Target, the PqqA binding protein from Rhodobacterales: MDPGMDPGAIPTLPRGVRLHRDRVRDQWVLLAPERAVTLDPIAHAILSEIDGTRSFAEITETLATRYAAPREQITADAAGFLQALQARRFLDLAT

Starting nanobody (VHH), numbered sequentially along the chain: QWQLVESGGGLVQAGGSLRLSCTASGFSSSINFMGWYRQTAGNEREWVAAILRSGFTIYADSVKGRFTISRDNAKNTVYLQMNSLKPEDTAVYYCAATEGSRGVLLAGYYYWGQGTPVTVSS

Predicted starting complex, target first:
């Protein structure tokens, strides 16, 4: 486990932040009230598992099963991505 | 100066196979995200498959079970093994990459190759 991410943390999209399909550009976007970020397919896959109730450990287990990939590799990638979103205030991590 | 060089495209009969490759060079830091996109005339570029340095992979629904993405981190090279090809797979295939920190990066920092054409005849 990446030491910078609590496996028990519960990621949550803050109020007003949501996934949005940009049908014109055929891409996913993470929308906030005054800003947006465009998501690549892996970013979208990770964010699609966030529901405000599952822990980071549960989310990474689901991703590993769905994509048949080593749990430790997914954990490191997802931790880095979610921490970057948290730093930009697109995501809350509750413990 | 950075480069992304695709190869392996060509003409193939339906049901056939092709293996695309793309080598990244001249980047100042390691390449985390690598992916394949494709584009037909008059349409937007669509995502096909993606892979991270860690080996984490995902596929578009239209290619699951037929295409396999892989990479050689030592060579900064990504491959796309395309099996059971169909005429609707006809497109120009583009390699995409991002330099990076760990984690999935935002699309605004993508670097694109020149593309390699693939034609699947019936």
């Amino acid at each position: 486990m990446d030491p910078g991410m609590d496996p028990g943390a519960i990621p949550t999209l803050p109020r007003g932040v949501r996934l949005h399909r940009d049908r014109v550009r055929d891409q996913w976007v993470l929308l906030a009230p005054e800003r947006a970020v465009t998501l690549d397919p892996i970013a979208h896959a990770i964010l699609s598992e966030i529901d405000g109730t599952r822990s980071f450990a549960e989310i990474t287990e689901t991703l590993a099963t769905r994509y048949a990939a080593p749990r430790e590799q997914i954990t490191a990638d997802a931790a880095g991505f979610l921490q970057a979103l948290q730093a930009r205030r697109f995501l809350d991590l509750a413990t | 100066q950075w480069q992304l060089v695709e190869s392996g495209g060509g003409l193939v009969q339906a049901g056939g196979s092709l293996r695309l490759s793309c080598t990244a060079s001249g980047f100042s830091s390691s390449i985390n995200f690598m992916g394949w996109y494709r584009q037909t005339a008059g349409n937007e570029r669509e995502w096909v498959a993606a892979i991270l340095r860690s080996g984490f992979t995902i596929y578009a629904d239209s290619v699951k079970g037929r295409f396999t993405i892989s990479r050689d981190n030592a060579k900064n090279t990504v491959y796309l093994q395309m099996n059971s090809l169909k005429p609707e797979d006809t497109a120009v295939y583009y390699c995409a990459a991002t330099e990076g920190s760990r984690g999935v990066l935002l699309a605004g920092y993508y670097y694109w190759g020149q593309g390699t054409p693939v034609t699947v005849s019936s």

All structures and outcomes here are computed predictions, not measurements.

## Mutant 1: A50L+F56L

The CDR2 substitutions A50L+F56L in the binder are predicted to weaken binding greatly. In the starting design, which is the incumbent, binder Ala50 sits against target Ile42, and binder Phe56 covers target Ile42 and Ile74. The mutant cannot be placed reliably on the target. Crowding at position 50 and loss of the aromatic ring at 56 are both plausible causes.

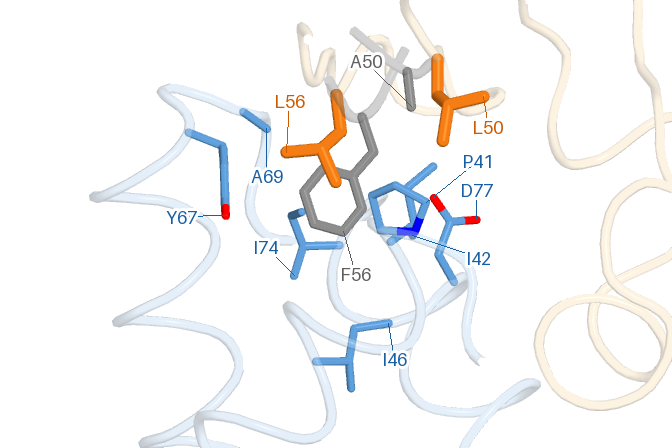
F56L+A50L near target Pro41, Ile42 and Ile74, with old side chains gray, new ones orange and target residues blue. In every panel, a dashed line is a polar contact in that particular model; the discussion ignores those that don't recur across predictions.

## Mutant 2: F33G+G55H

The F33G+G55H form is predicted to grip the target less tightly. Binder Phe33, in CDR1, lies across target Asp40, Pro41 and Ile42, whereas glycine holds no lasting contact. In CDR2, binder Gly55 only grazes target Gln73, and histidine finds no stable partner. Removing the phenyl ring is the likelier cost.

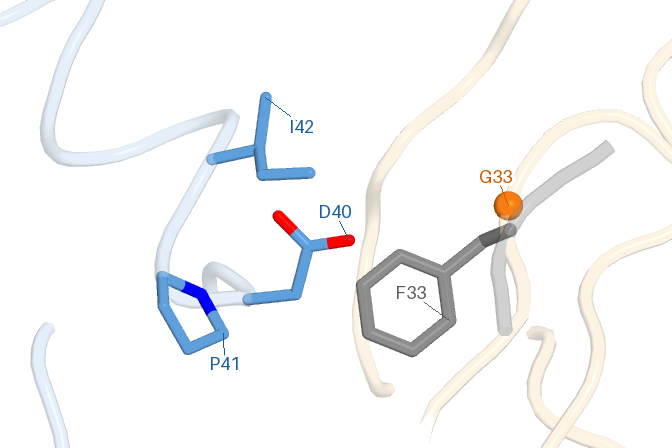
F33G beside target Asp40, Pro41 and Ile42.

## Mutant 3: A50M+L52F

The A50M+L52F variant is expected to bind far less avidly than the incumbent. Binder Ala50 and Leu52 both meet target Ile42, with the leucine also reaching target Asp77. Enlarging both may overfill the space around that isoleucine, though there is no trustworthy model of the mutant complex to check.

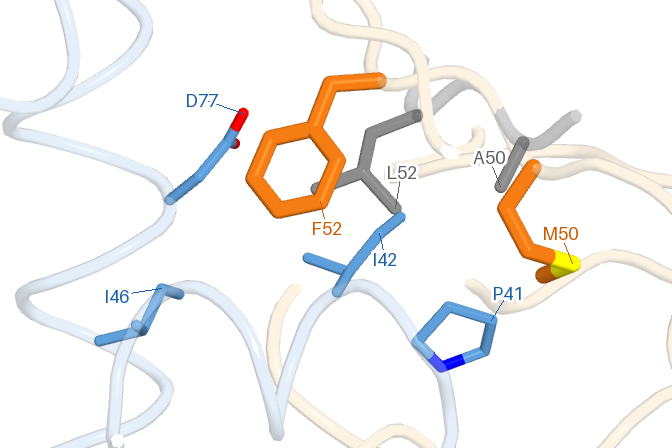
L52F+A50M with target Pro41, Ile42, Ile46 and Asp77.

## Mutant 4: A50V+F56I

What A50V+F56I does, basically, is reduce predicted binding. Beta-branched side chains replace the binder's methyl group and aromatic ring next to target Ile42, and the binding geometry becomes uncertain. Both replacements are hydrophobic, which suggests that this patch is sensitive to shape as well.

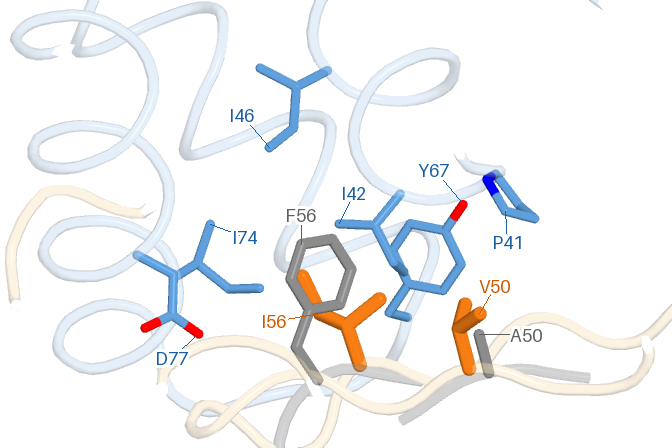
F56I+A50V near target Pro41, Ile42 and Ile74.

## Mutant 5: F33V+V104I

F33V+V104I, in the binder's CDR1 and CDR3, weakens modelled binding. In the incumbent, Phe33 covers target Asp40 through Ile42, and binder Val104 rests on target Phe81. The mutant's contacts are too uncertain to read. As with glycine, valine at 33 may be too short to replace the ring, although V104I could contribute.

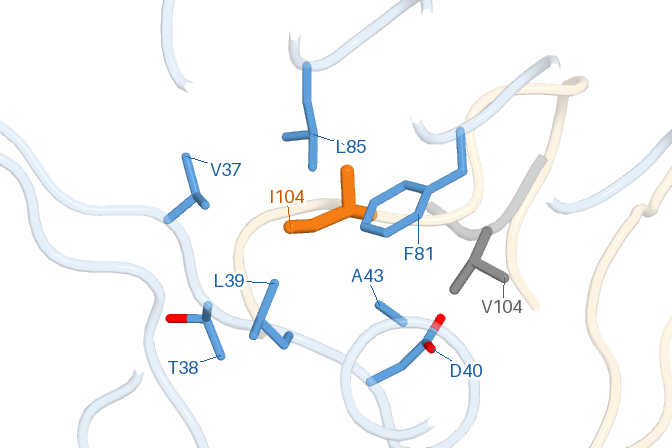
V104I laid onto the earlier design's pose, near target Val37, Leu39 and Phe81.

## Mutant 6: I58Y+R102Y

The I58Y+R102Y form is computed to hold the target much less tightly. Binder Ile58, in CDR2, nestles against target Pro41, Ile42 and Tyr67, while binder Arg102, in CDR3, merely brushes target Ala76 and Gly80. No dependable arrangement emerges for the mutant. A bulky tyrosine at the more closely packed position 58 is the stronger suspect.

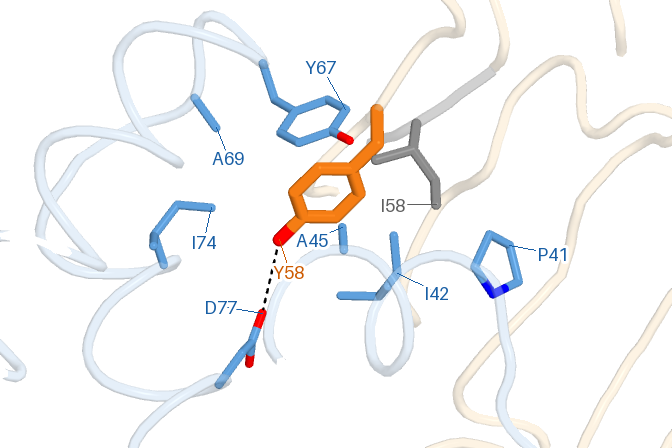
I58Y among target Pro41, Ile42 and Tyr67.

## Mutant 7: S30P+L106I

The S30P+L106I variant is expected to bind about as well as the incumbent, which stays. Binder position 30, in CDR1, has no persistent contact as either residue. In CDR3, binder Leu106 skims target Arg88, whereas isoleucine settles against target Val37, Phe81 and Leu85. This looks like a good hydrophobic match, so the contacts do not explain the lack of gain.

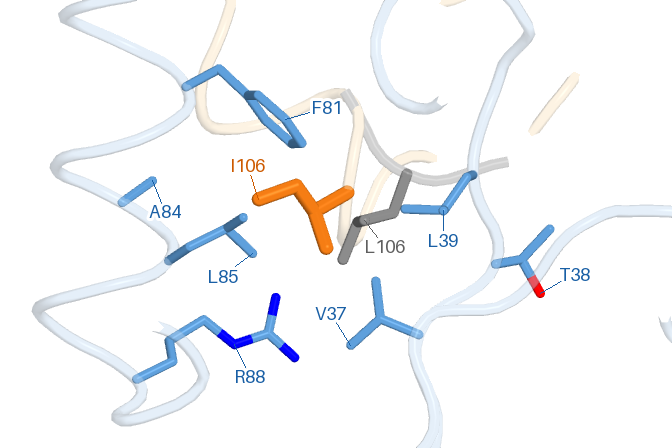
L106I with target Val37, Phe81, Leu85 and Arg88.

## Mutant 8: S54D+Y110G

In essence, S54D+Y110G sharply reduces predicted binding. Binder Ser54, in CDR2, hydrogen-bonds to target Asp77 and has a backbone hydrogen bond with target Gln73. Binder Tyr110, in CDR3, leans on target Asp40. The mutant has no convincing placement, but aspartate at 54 could repel target Asp77, and glycine at 110 leaves no side chain for packing.

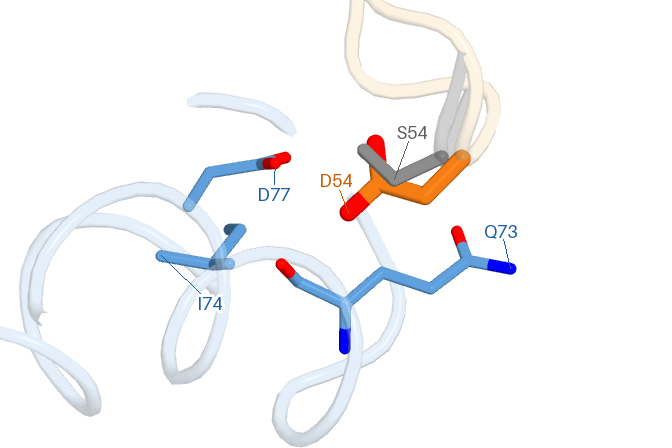
S54D laid onto the earlier design's pose, beside target Gln73, Ile74 and Asp77.

## Mutant 9: G108Q+Y110M

The CDR3 substitutions G108Q+Y110M are predicted to strengthen binding, and this mutant becomes the incumbent. Binder position 108 makes no consistent contact before or after. Binder Met110 lies against target Asp40, as the tyrosine does. Flexible methionine may fit more easily, or replacing glycine may steady the loop, but the contacts leave the gain unexplained.

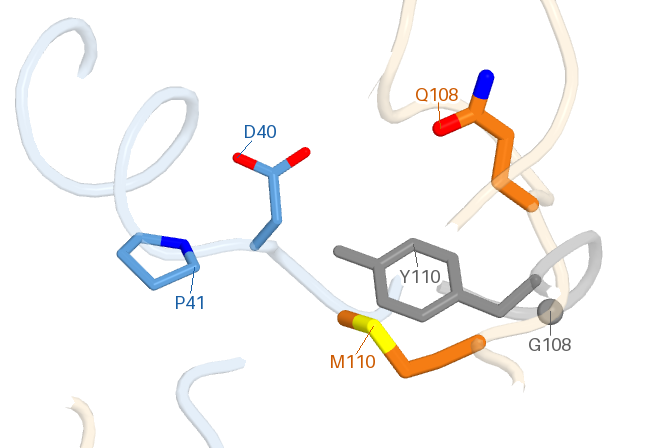
Y110M+G108Q near target Asp40 and Pro41.

## Mutant 10: R102E+L105W

The R102E+L105W form is predicted to grip the target much more tightly, and both substitutions are carried forward. In CDR3, binder Leu105 only grazes target Val37, Thr38 and Asp40, while tryptophan packs against target Phe81. Binder Arg102 has marginal contact with target Met1 and Asp2, and glutamate has none that persists.

Elsewhere, binder Ala107 and Gln108 gain backbone hydrogen bonds with target Thr38. Binder Phe56 trades target Tyr67 for Gln73, against which binder Ser54 stops packing. The gain may reflect a better-seated CDR3, but neither substitution can be credited alone.

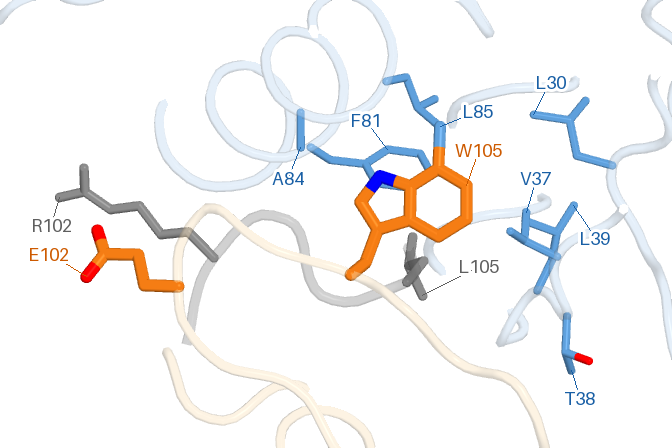
L105W+R102E with target Val37, Thr38, Phe81 and Leu85.

## Mutant 11: R53S+W105G

The R53S+W105G variant is expected to bind about as avidly as the incumbent and is not kept. Binder position 53, in CDR2, has no stable target partner either way. Glycine at binder position 105 retains only a trace of the contact with target Phe81. Unless R53S compensates, the indole ring appears dispensable, which cautions against attributing the previous gain to its packing.

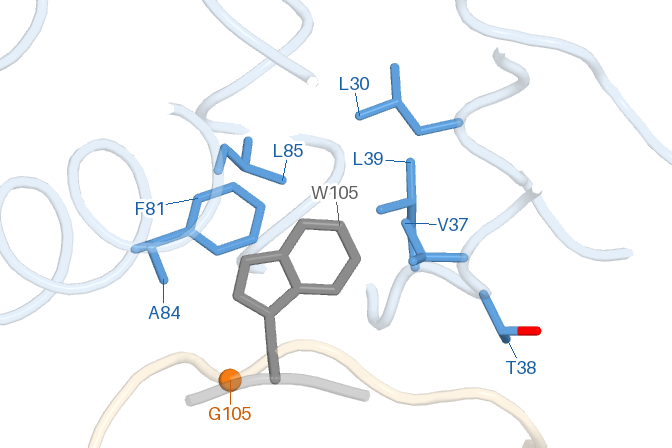
W105G near target Val37, Phe81 and Leu85.

## Mutant 12: F33V+L106V

What F33V+L106V does is cut predicted binding severely. Binder Val33 keeps the phenylalanine's contact with target Asp40 but loses target Pro41. Binder Leu106 packs against target Arg88 in the incumbent, and valine scarcely reaches it. The backbone hydrogen bonds from binder Ala107 and Gln108 to target Thr38 also disappear, suggesting that the shorter side chains let CDR3 slip.

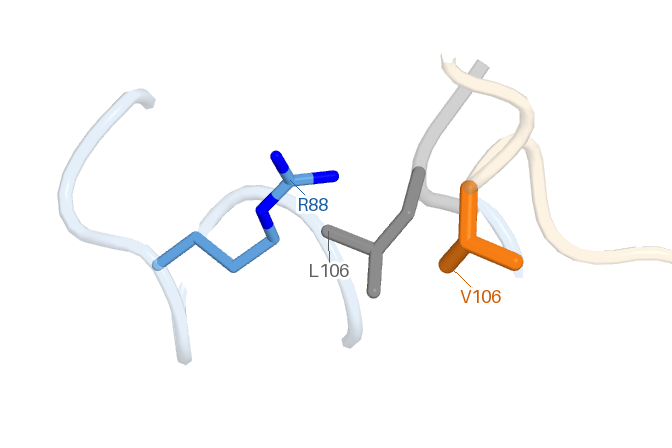
L106V beside target Arg88.

## Mutant 13: S54H+G55N

The CDR2 substitutions S54H+G55N leave computed binding about as it is, and the incumbent stands. Binder His54 gives up serine's backbone hydrogen bond with target Gln73, but still hydrogen-bonds to target Asp77 and lies against target Ala76. Binder Asn55 meets target Gln73 more fully than glycine and adds a backbone hydrogen bond with target Asp77.

Binder Phe56 picks up target Ile46, Leu63 and Tyr67. In the binder's framework, however, Tyr37 leaves target Pro41 and Glu44 loses its salt bridges to target Arg21 and Arg23. These gains and losses may cancel.

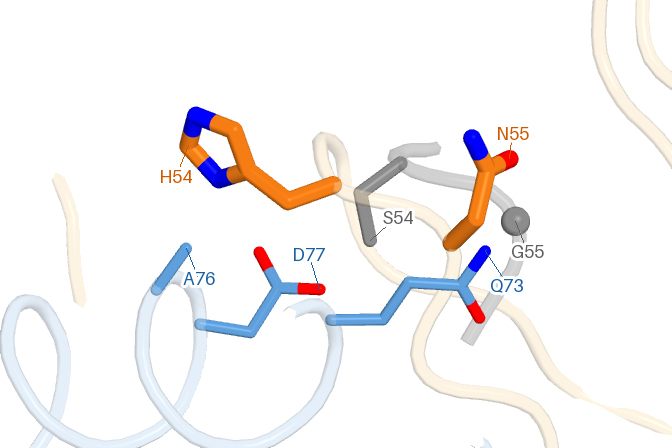
S54H+G55N with target Gln73, Ala76 and Asp77.

## Mutant 14: Y59W+A107F

The Y59W+A107F form is modelled as gripping about as tightly as the incumbent and is set aside. Binder Trp59, in CDR2, reaches target Tyr67, where tyrosine has no lasting contact. Binder Phe107 loses alanine's backbone pairing with target Thr38 and only brushes target Val37.

Binder Phe33 gains target Ile42, and binder Trp105 hydrogen-bonds to target Asp40. Meanwhile, binder Ala50, Phe56 and Gln108 lose target Pro41, Ala69 and Thr38, respectively. The exchange appears roughly even.

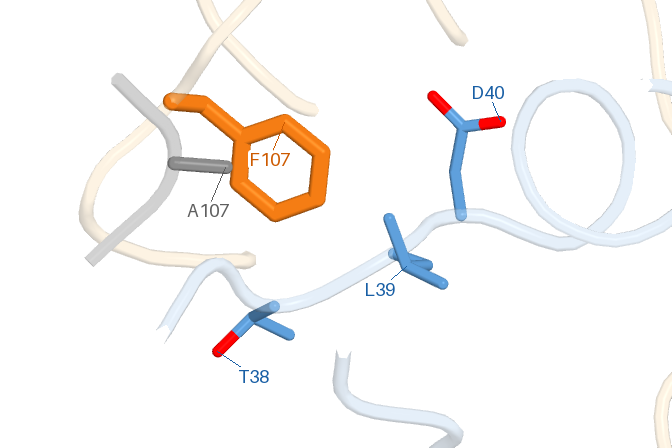
A107F beside target Thr38, Leu39 and Asp40.

## Mutant 15: A50L+G103V

The A50L+G103V variant is predicted to bind far less avidly than the incumbent. Binder Leu50 touches target Pro41 and Ile42, as alanine does, and binder position 103 shifts its faint contact from target Gly80 to Asp40. Binder Phe33 gains target Ile42, but binder Glu44 loses its salt bridge to target Arg23, and both it and binder Arg45 stop packing against target Asp26. Extra bulk at 50 may lever the framework away. That would fit the other enlargements there, though none is tested alone.

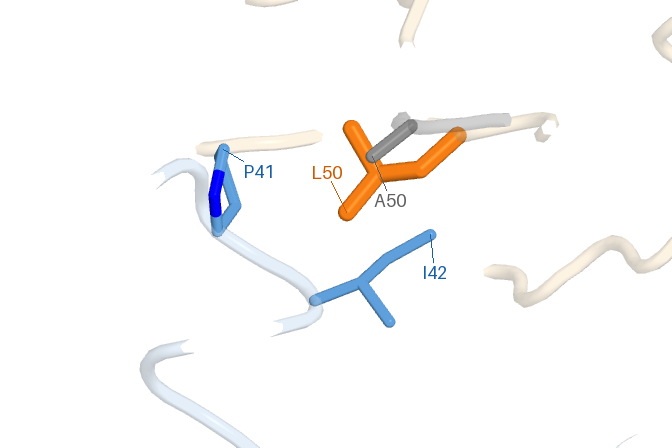
A50L next to target Pro41 and Ile42.

## Mutant 16: F56W+A107V

Basically, F56W+A107V boosts predicted binding, making this the new incumbent. Binder Trp56 retains the phenylalanine's contacts with target Ile42 and Ile74, and exchanges target Ala69 and Gln73 for Ile46 and Asp77. Binder Val107 preserves the backbone pairing with target Thr38. The broad indole may cover this isoleucine cluster better, consistent with the losses in mutants carrying leucine or isoleucine at 56, although A107V may share the credit.

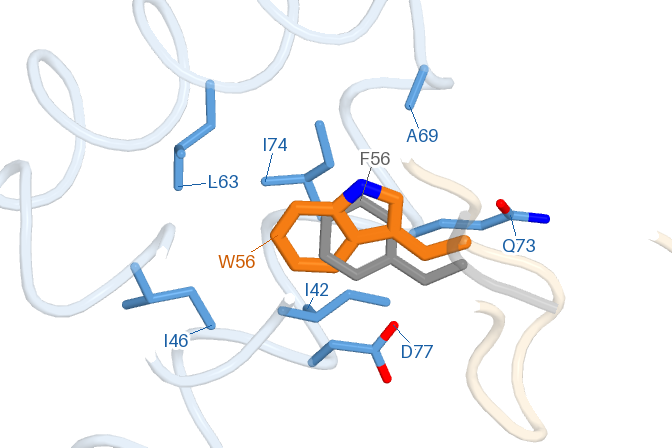
F56W among target Ile42, Ile46, Ile74 and Asp77.

## Mutant 17: L52E+W105Y

L52E+W105Y, in the binder's CDR2 and CDR3, greatly weakens modelled binding. Binder Leu52 rests on target Ile42 and Asp77. Glutamate keeps the isoleucine contact but brings a negative charge close to the aspartate. Binder Tyr105 retains tryptophan's contacts with target Ala43 and Phe81 and adds target Asp40.

Binder Trp56 gains target Ala69, and binder Gly103 forms a backbone hydrogen bond with target Phe81, while binder Glu44 stops packing against target Asp26. Since position 105 seems to tolerate even glycine, repulsion at 52 is the likelier cause.

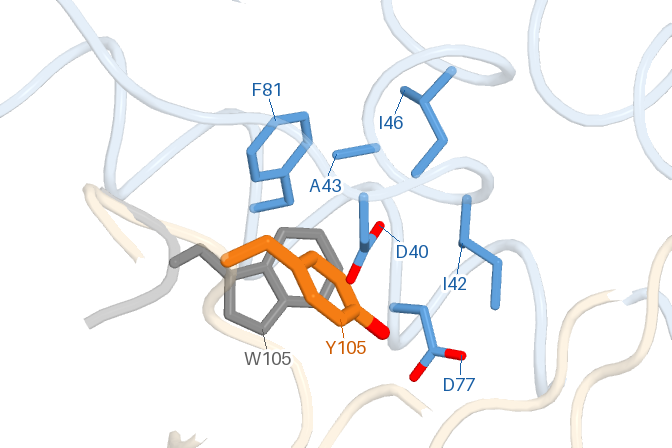
W105Y with target Asp40, Ala43 and Phe81.

## Mutant 18: V104D+L106I

The V104D+L106I form is predicted to grip the target more tightly and takes over as the incumbent. Binder Val104 has no persistent contact at this stage, whereas aspartate forms a salt bridge with target Arg88. Binder Ile106 keeps leucine's contact with that arginine and extends across target Val37, Phe81, Ala84 and Leu85. L106I brings no gain alongside S30P in mutant 7, so the benefit may come from the salt bridge or depend on the altered CDR3.

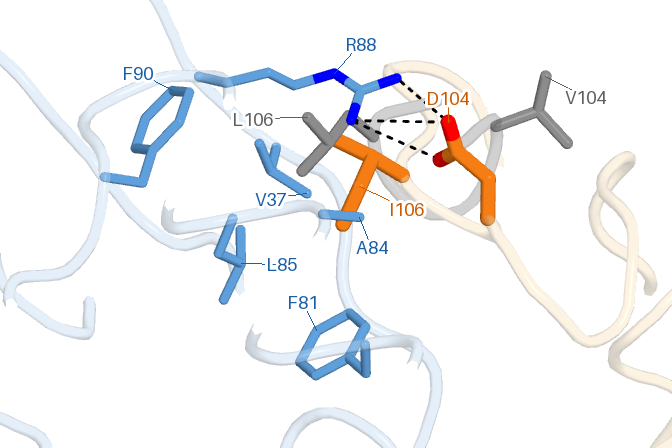
L106I+V104D with target Val37, Phe81, Leu85 and Arg88.

## The resulting design

Mutant 18 is the best design overall, with far stronger predicted binding than the start. It carries F56W+R102E+V104D+L105W+L106I+A107V+G108Q+Y110M.

Final sequence: QWQLVESGGGLVQAGGSLRLSCTASGFSSSINFMGWYRQTAGNEREWVAAILRSGWTIYADSVKGRFTISRDNAKNTVYLQMNSLKPEDTAVYYCAATEGSEGDWIVQYMYWGQGTPVTVSS

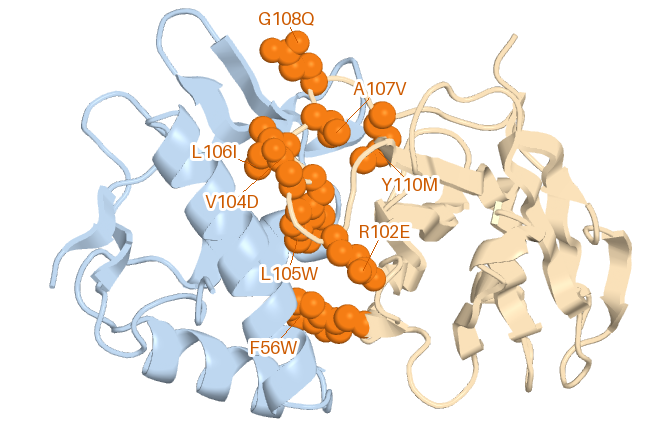
The whole final complex, with the target pale blue, the binder pale orange and side chains that differ from the start as orange spheres.

## What this target wants

Because the substitutions come in pairs, preferences at single positions are inferences. The predictions favor a close hydrophobic fit around target Pro41 and Ile42, supplied by the binder's aromatic Phe33, small Ala50 and aliphatic Leu52 and Ile58, with framework Tyr37 and Trp47 alongside. They also favor a large aromatic at binder position 56, spanning target Ile42, Ile46, Leu63 and Ile74. At binder position 54, serine or histidine can hydrogen-bond to target Asp77.

In the binder's CDR3, the favored arrangement has an acidic residue at 104 facing target Arg88 and isoleucine at 106 on the patch around target Phe81. Binder positions 107 and 108 make backbone hydrogen bonds with target Thr38, and binder Met110 lies against target Thr38 and Asp40. Binder Trp105 contacts the target but appears replaceable. In the binder's framework, Glu44 adds salt bridges to target Arg21 and Arg23.

The predictions disfavor binders that enlarge Ala50, shrink Phe33, place an acidic side chain at 52 or 54 beside target Asp77 or, on thinner evidence, put tyrosine at 58.